# Minibinder substitutions against a Phd/YefM antitoxin

The target is a Phd/YefM family antitoxin from a type II toxin-antitoxin system of Burkholderiaceae.

Target sequence: MQPERNTFTVTVDELDRDPEAVLDKAQTSQVMIYRENEPVAVFVPIDVWCDYLRQLEDAARNAPGNGPVSSQS

Starting binder: SLLDRYRVIVYRSGTMRMRDVIERALAEAGPDEPPVLVDENGNPVNFLLFVFPRENDDGTLTFGTTHRNEDGIVFDIDAIFDPTTKELRFRPAN

Predicted structure:
């Protein structure tokens, strides 16, 4: 498990200049998109996001003690 | 299927500028589910998460997104970005 990952950063201008290169990197890496000096969006690879969502749902079902979701009623 | 439940944004090289795609998506975005970006052949490329950040006292940024699973359960997710280390982490929101 590698919880620390460098996020690649680009500006909107760089993205507009060479979108193919950025999208190619975004297939395997998270890419934070800056407009001027403000982050506005991030590309997250399909597999990365889906794996996180599976881990999130698994943790909620298997949490020690009790999951945060309760349907006791 | 998965794509039917997520908003789709199409990027077509040569016809559209990625800048315009991003700006239009941001203008229409809420803190809801992230859309899926697809290429001109309809192949999924990535998710596009929108950053509406709040600056924390320590200089990190927190922004949120959501996910709805097949059972209709909604998960609120916090993302925390440290602009100094370039670390981006996800964790369940409280």
């Amino acid at each position: 498990m590698q919880p620390e990952r460098n996020t690649f950063t680009v500006t909107v201008d760089e993205l507009d200049r060479d979108p193919e290169a950025v999208l190619d990197k975004a297939q395997t890496s998270q890419v934070m998109i800056y407009r001027e000096n403000e982050p506005v969006a991030v590309f997250v690879p399909i597999d990365v996001w889906c794996d996180y969502l599976r881990q999130l749902e698994d943790a909620a079902r298997n949490a020690p003690g009790n999951g945060p979701v309760s349907s006791q009623s | 299927s998965l794509l039917d439940r997520y908003r789709v944004i199409v990027y077509r090289s040569g016809t559209m500028r990625m800048r315009d795609v991003i700006e239009r998506a941001l203008a229409e975005a809420g803190p809801d589910e992230p859309p899926v970006l697809v290429d001109e052949n309809g192949n999924p490329v990535n998710f596009l998460l929108f950053v509406f950040p709040r600056e924390n006292d320590d200089g990190t940024l927190t922004f949120g997104t959501t996910h709805r699973n097949e059972d209709g359960i909604v998960f609120d997710i916090d993302a925390i970005f440290d602009p100094t280390t370039k670390e981006l982490r996800f964790r369940p929101a409280n």

All structures and binding effects described here are computed predictions, and none has been measured.

## Round 1: L49I

Binder Leu49, in the third strand, only grazes target Ala41 and Val42. With isoleucine there, the design is predicted to bind better and becomes the running best. Ile49 rests against target Phe43. Its β-branched side chain favors strands, which may help seat it.

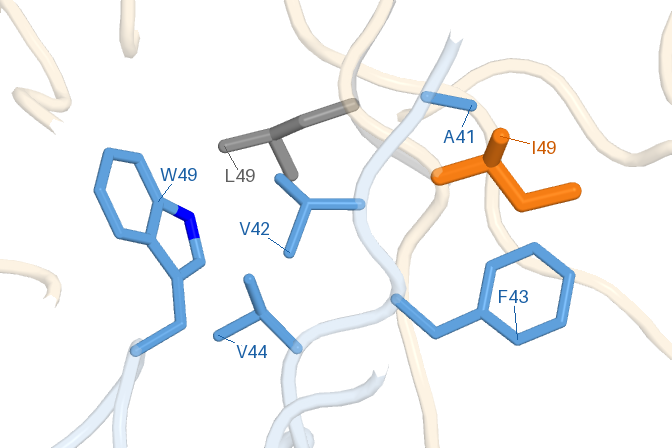
L49I near target Ala41, Val42 and Phe43, with the old side chain gray, the new one orange and target residues blue. These views use one predicted model apiece and draw its polar contacts as dashes; a bond that most other predictions lack is treated as absent in the text.

## Round 2: I22N and K86F

Binder Ile22, in the helix, contacts target Phe43, while binder Lys86 forms a backbone hydrogen bond with target Thr7. The pair is a large predicted loss and is dropped. Phe86 keeps a bond to Thr7 and reaches target Thr9, but Asn22 finds no stable partner and the binder shifts. A polar amide probably suits the Phe43 surface poorly, though either substitution could be responsible.

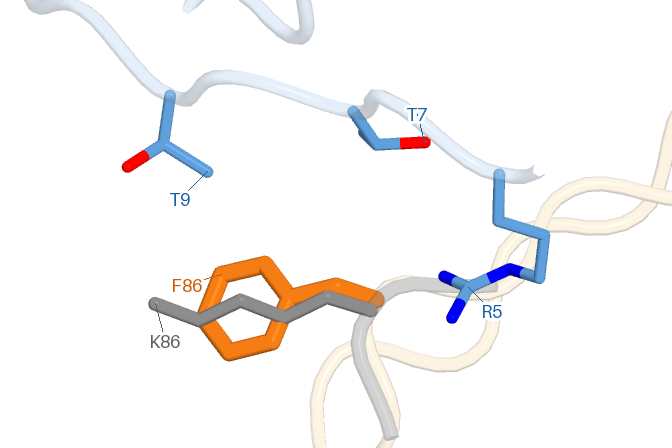
K86F with target Arg5, Thr7 and Thr9.

## Round 3: H67L

Binder His67 lies against target Leu53. Leucine makes the design much less likely to bind, by the model, so histidine stays. Leu67 still meets Leu53, while binder Leu2 and Leu3 lose contacts around target Ile46 and Cys50. The local packing does not explain so large a drop.

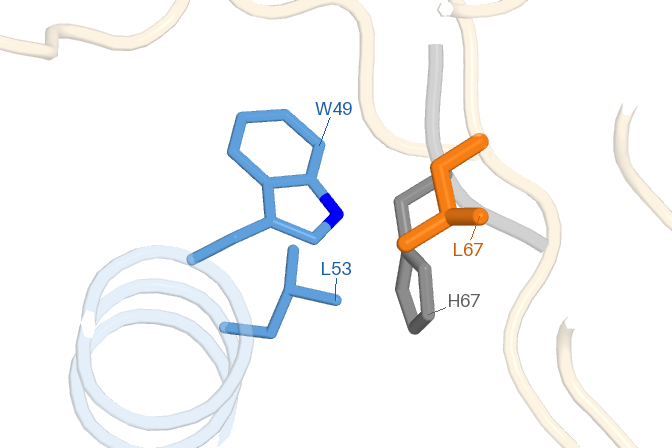
H67L with target Trp49 and Leu53.

## Round 4: V45F and F81W

Binder Val45 touches target Leu23 and hydrogen-bonds to the target's Gln27 through the backbone. Binder Phe81 covers target Thr7 and Met32. The variant scores above the running best, and both substitutions carry forward. Phe45 still meets Leu23, and Trp81 keeps both partners. Larger side chains may bury more surface, but their contributions cannot be separated.

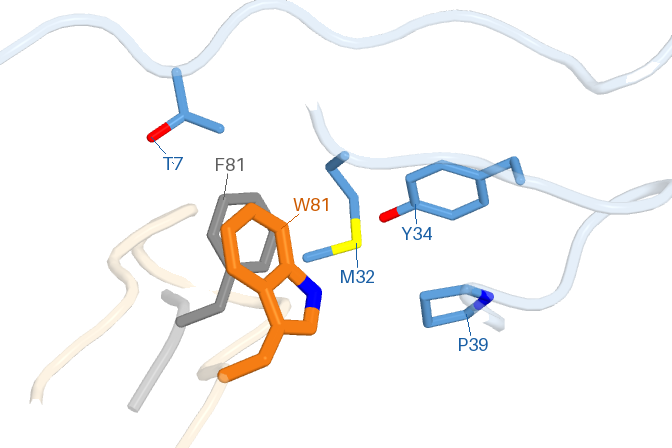
F81W with target Thr7, Met32 and Tyr34.

## Round 5: F47W and E87Q

Binder Phe47 sits against target Leu23, Ala26 and Phe43. Binder Glu87, in the seventh strand, lies near the like-charged target Glu4. The pair is predicted to be harmful and is set aside. Trp47 adds target Val44, but binder Phe45 loses Leu23, perhaps crowded by the indole. Gln87 makes only faint contact, and any relief of repulsion brings no net benefit.

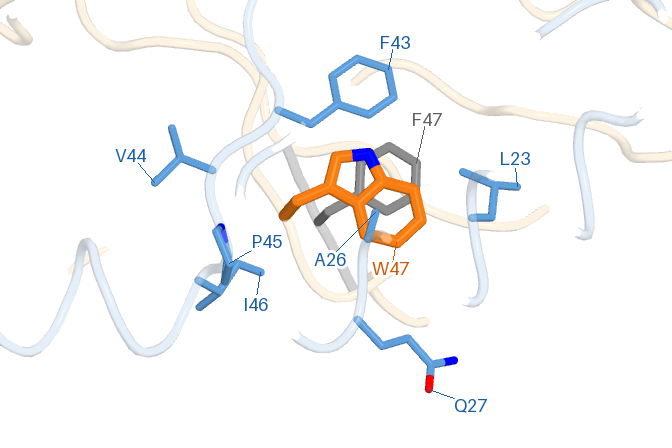
F47W with target Leu23, Ala26, Phe43 and Val44.

## Round 6: I77M

Binder Ile77, in the sixth strand, nestles against Trp49, Tyr52 and Leu56 of a target helix. The methionine version is predicted to bind worse, so isoleucine remains. Met77 trades Tyr52 for target Leu53. A flexible, unbranched chain may fill this site less snugly.

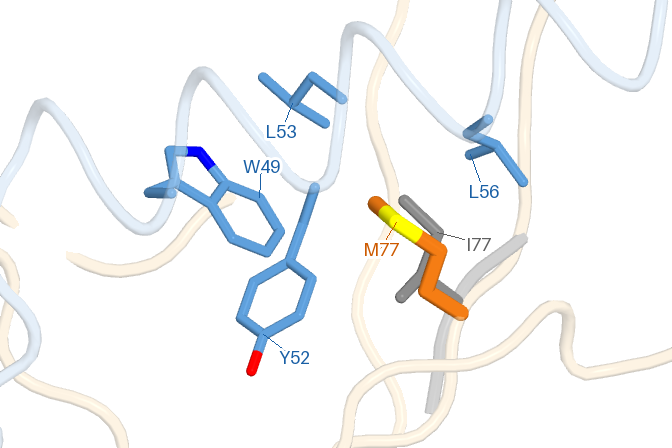
I77M with target Trp49, Tyr52, Leu53 and Leu56.

## Round 7: R91E

Binder Arg91 just brushes target Tyr52. Reversing its charge is predicted to be harmless, without improving on the running best, which stands. Glu91 is equally peripheral, so charge here probably matters little.

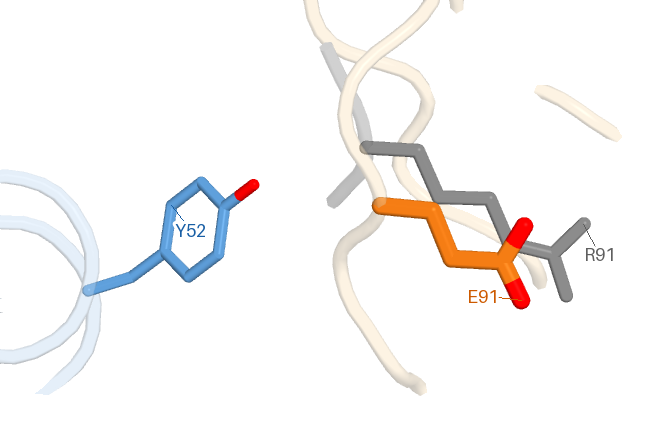
R91E beside target Tyr52.

## Round 8: N46V and F50I

Both positions lie in the binder's third strand. Asn46 pairs its backbone with target Ile46. Phe50 does so with target Val42, and also contacts the target's Val44 and Trp49. Together the substitutions give a predicted gain and enter the running best.

Val46 settles against target Ala26, Phe43 and Val44, whereas Ile50 only skims the target's Val40 and Ala41. The strand appears to slip by one residue, with binder Ile49 taking over Phe50's partners. Two β-branched, nonpolar residues may favor this register. Elsewhere, binder Ser13 gains a hydrogen bond to target Glu20.

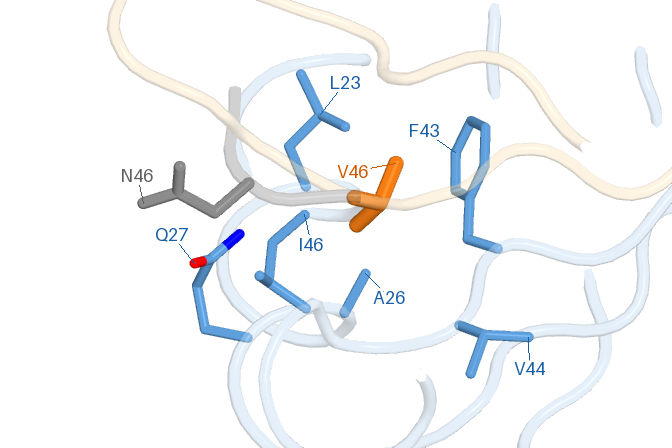
N46V with target Ala26, Phe43, Val44 and Ile46.

## Round 9: L26I and F90W

Binder Leu26 contacts target Val40, and binder Phe90 lies against target Trp49 and Tyr52. Predicted binding hardly changes, and neither substitution is kept. Ile26 retains Val40. Trp90 retains both aromatic partners, reaches target Val42 and hydrogen-bonds to target Gln30. Both sites seem to tolerate similar side chains, and added contacts need not mean a better design.

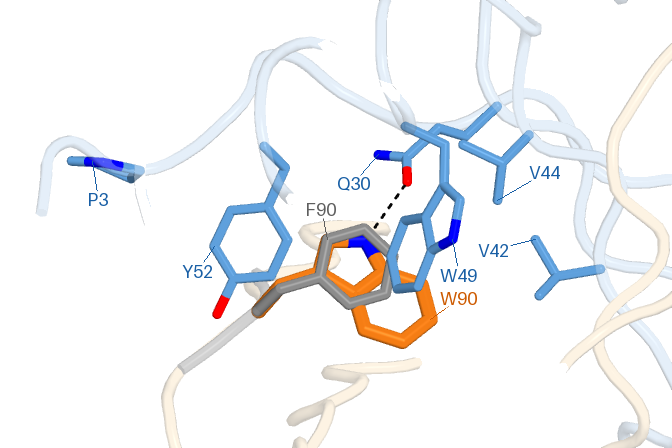
F90W with target Gln30, Val42, Trp49 and Tyr52.

## Round 10: L48W and R89N

Binder Leu48 rests on target Phe43, while binder Arg89 is in marginal contact with target Gln2 and Pro3. This variant scores below the running best and is discarded. Trp48 loses Phe43, as does binder Ile22, and Asn89 has no lasting partner. Tryptophan may be too bulky here, although R89N could contribute.

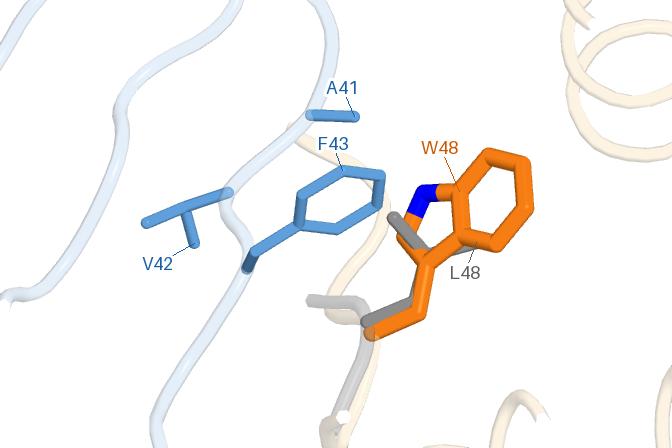
L48W with target Ala41, Val42 and Phe43.

## Round 11: F45T and K86F

Binder Phe45 touches target Leu23 and has a backbone hydrogen bond with target Gln27. Binder Lys86 now leans on target Thr9. The pair is predicted to be neutral, leaving the running best unchanged. Thr45 keeps the hydrogen bond, binder Val46 picks up Leu23, and Phe86 stays on Thr9. This tolerance of K86F points toward I22N as the problem in round 2, though the background differs.

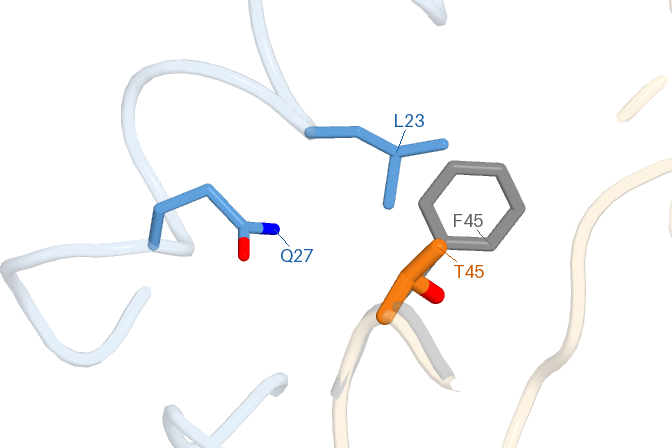
F45T with target Leu23 and Gln27.

## Round 12: L48V and F90K

Binder Leu48 contacts target Phe43, and binder Phe90 contacts target Trp49 and Tyr52. With both replaced, the design is predicted to bind far worse and is not retained. Val48 still reaches Phe43, but Lys90 holds no consistent contact. Exchanging a ring for a charge beside two aromatics is the likelier cause, although the smaller valine may add to it.

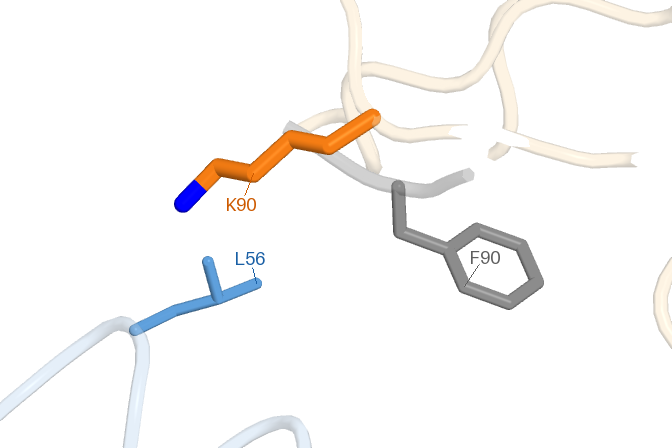
F90K with target Leu56, the old binder overlaid on the new pose.

## Round 13: Y11K and L37F

Binder Tyr11, in the first strand, covers target Pro19 and Leu23. Binder Leu37, in the second, meets target Phe43. A large predicted loss follows, and the running best stands. Phe37 keeps its partner, but Lys11 loses both, and the bond from binder Ser13 to target Glu20 disappears. Lysine probably cannot replace the ring's flat packing surface, though L37F is not tested alone.

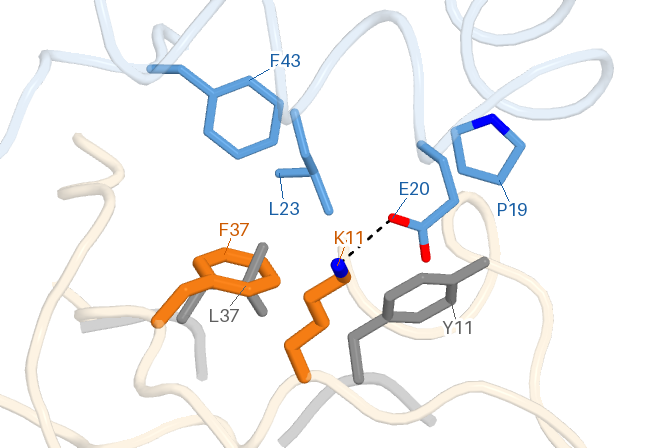
Y11K and L37F with target Pro19, Glu20, Leu23 and Phe43.

## Round 14: I50F and I73L

Binder Ile50 skims target Val40 and Ala41, while binder Ile73 has no regular target contact. The variant scores level with the running best and is not adopted. Phe50 and Leu73 remain just as uninvolved. Since restoring Phe50 appears to cost nothing, N46V may have supplied most of round 8's predicted gain.

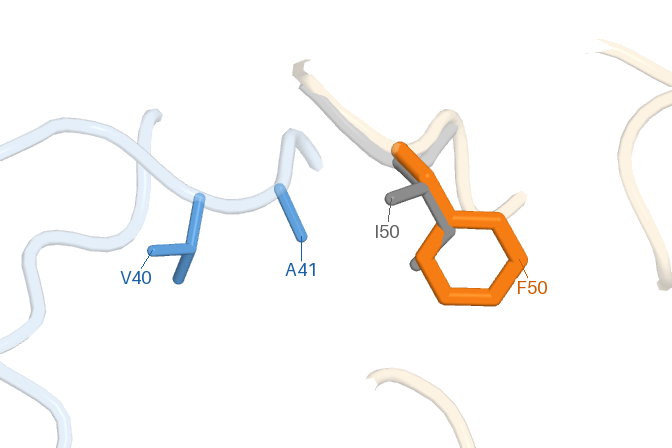
I50F with target Val40 and Ala41.

## Round 15: L2I and P53V

Both are binder loop positions: Leu2 touches target Ile46, and Pro53 grazes target Pro39. By the model, the variant is less likely to bind, so both originals stay. Ile2 adds target Cys50 and Val53 makes no stable contact, while binder Met18 and Ile22 lose their hold on target Leu23 and Phe43, respectively. Removing proline may loosen the loop, but the cause is uncertain.

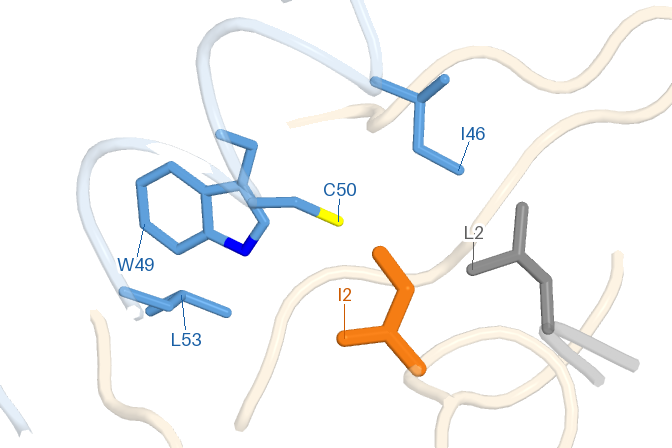
L2I with target Ile46 and Cys50, the old binder overlaid on the new pose.

## Round 16: Y11P and H67L

Binder Tyr11 covers target Pro19 and Leu23. Binder His67 now contacts target Leu53 and hydrogen-bonds to target Glu57. The pair is predicted to be very harmful and is dropped. Pro11 loses both partners and lacks the backbone NH that strands use for pairing. Leu67 meets target Trp49 and Leu53 but cannot bond to Glu57. Both may contribute, since H67L alone was a large predicted loss in round 3.

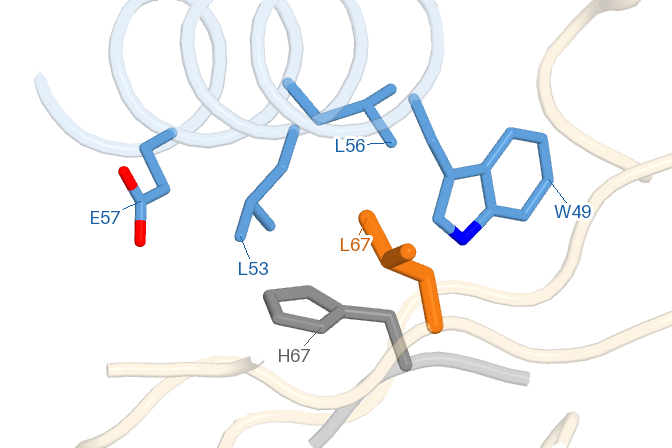
H67L with target Trp49, Leu53 and Glu57.

## The final design

The best design overall comes from round 8 and carries V45F, N46V, L49I, F50I and F81W. It is predicted to bind far better than the start, with a confidently modelled interface.

Final binder: SLLDRYRVIVYRSGTMRMRDVIERALAEAGPDEPPVLVDENGNPFVFLIIVFPRENDDGTLTFGTTHRNEDGIVFDIDAIWDPTTKELRFRPAN

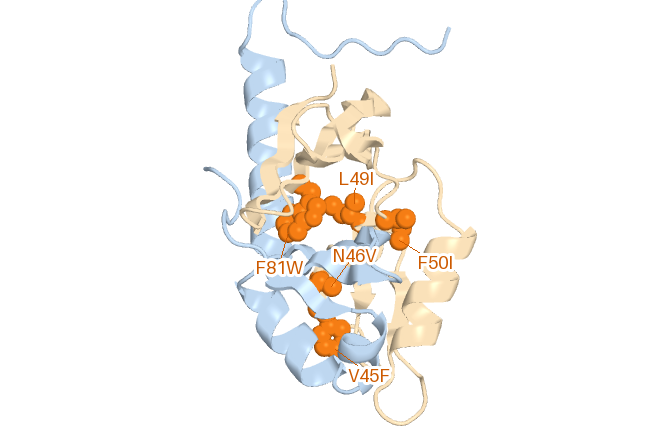
The final complex, with the target pale blue, the binder pale orange and side chains that differ from the start as orange spheres.

## What this target wants from a binder

The predictions favor a binder strand paired with the target strand at Val40, Val42 and Val44, here through the backbones of binder Val51, Ile49 and Phe47. Nonpolar, β-branched side chains suit binder positions 46 and 49. Around target Phe43, the favored design uses medium-sized aliphatics: binder Ile22, Leu37, Val46 and Leu48.

On the target helix bearing Trp49, Tyr52 and Leu56, the predictions favor isoleucine at binder position 77 and an aromatic at 90, with histidine at 67 near target Leu53 and Glu57. Binder Tyr11 covers target Pro19 and Leu23, and binder Trp81 covers target Met32. Binder Arg17 and Arg19 add modelled salt bridges to target Asp16, as does binder Glu23 to target Arg35, though none of these is tested directly.

Binder positions 50, 73, 86 and 91 appear tolerant. The clearest substitutions to avoid are H67L and I77M, each a predicted loss alone. Paired substitutions also argue, less firmly, against polar or charged residues on the nonpolar patches, proline at binder position 11, and tryptophan crowded into the middle of the paired strand.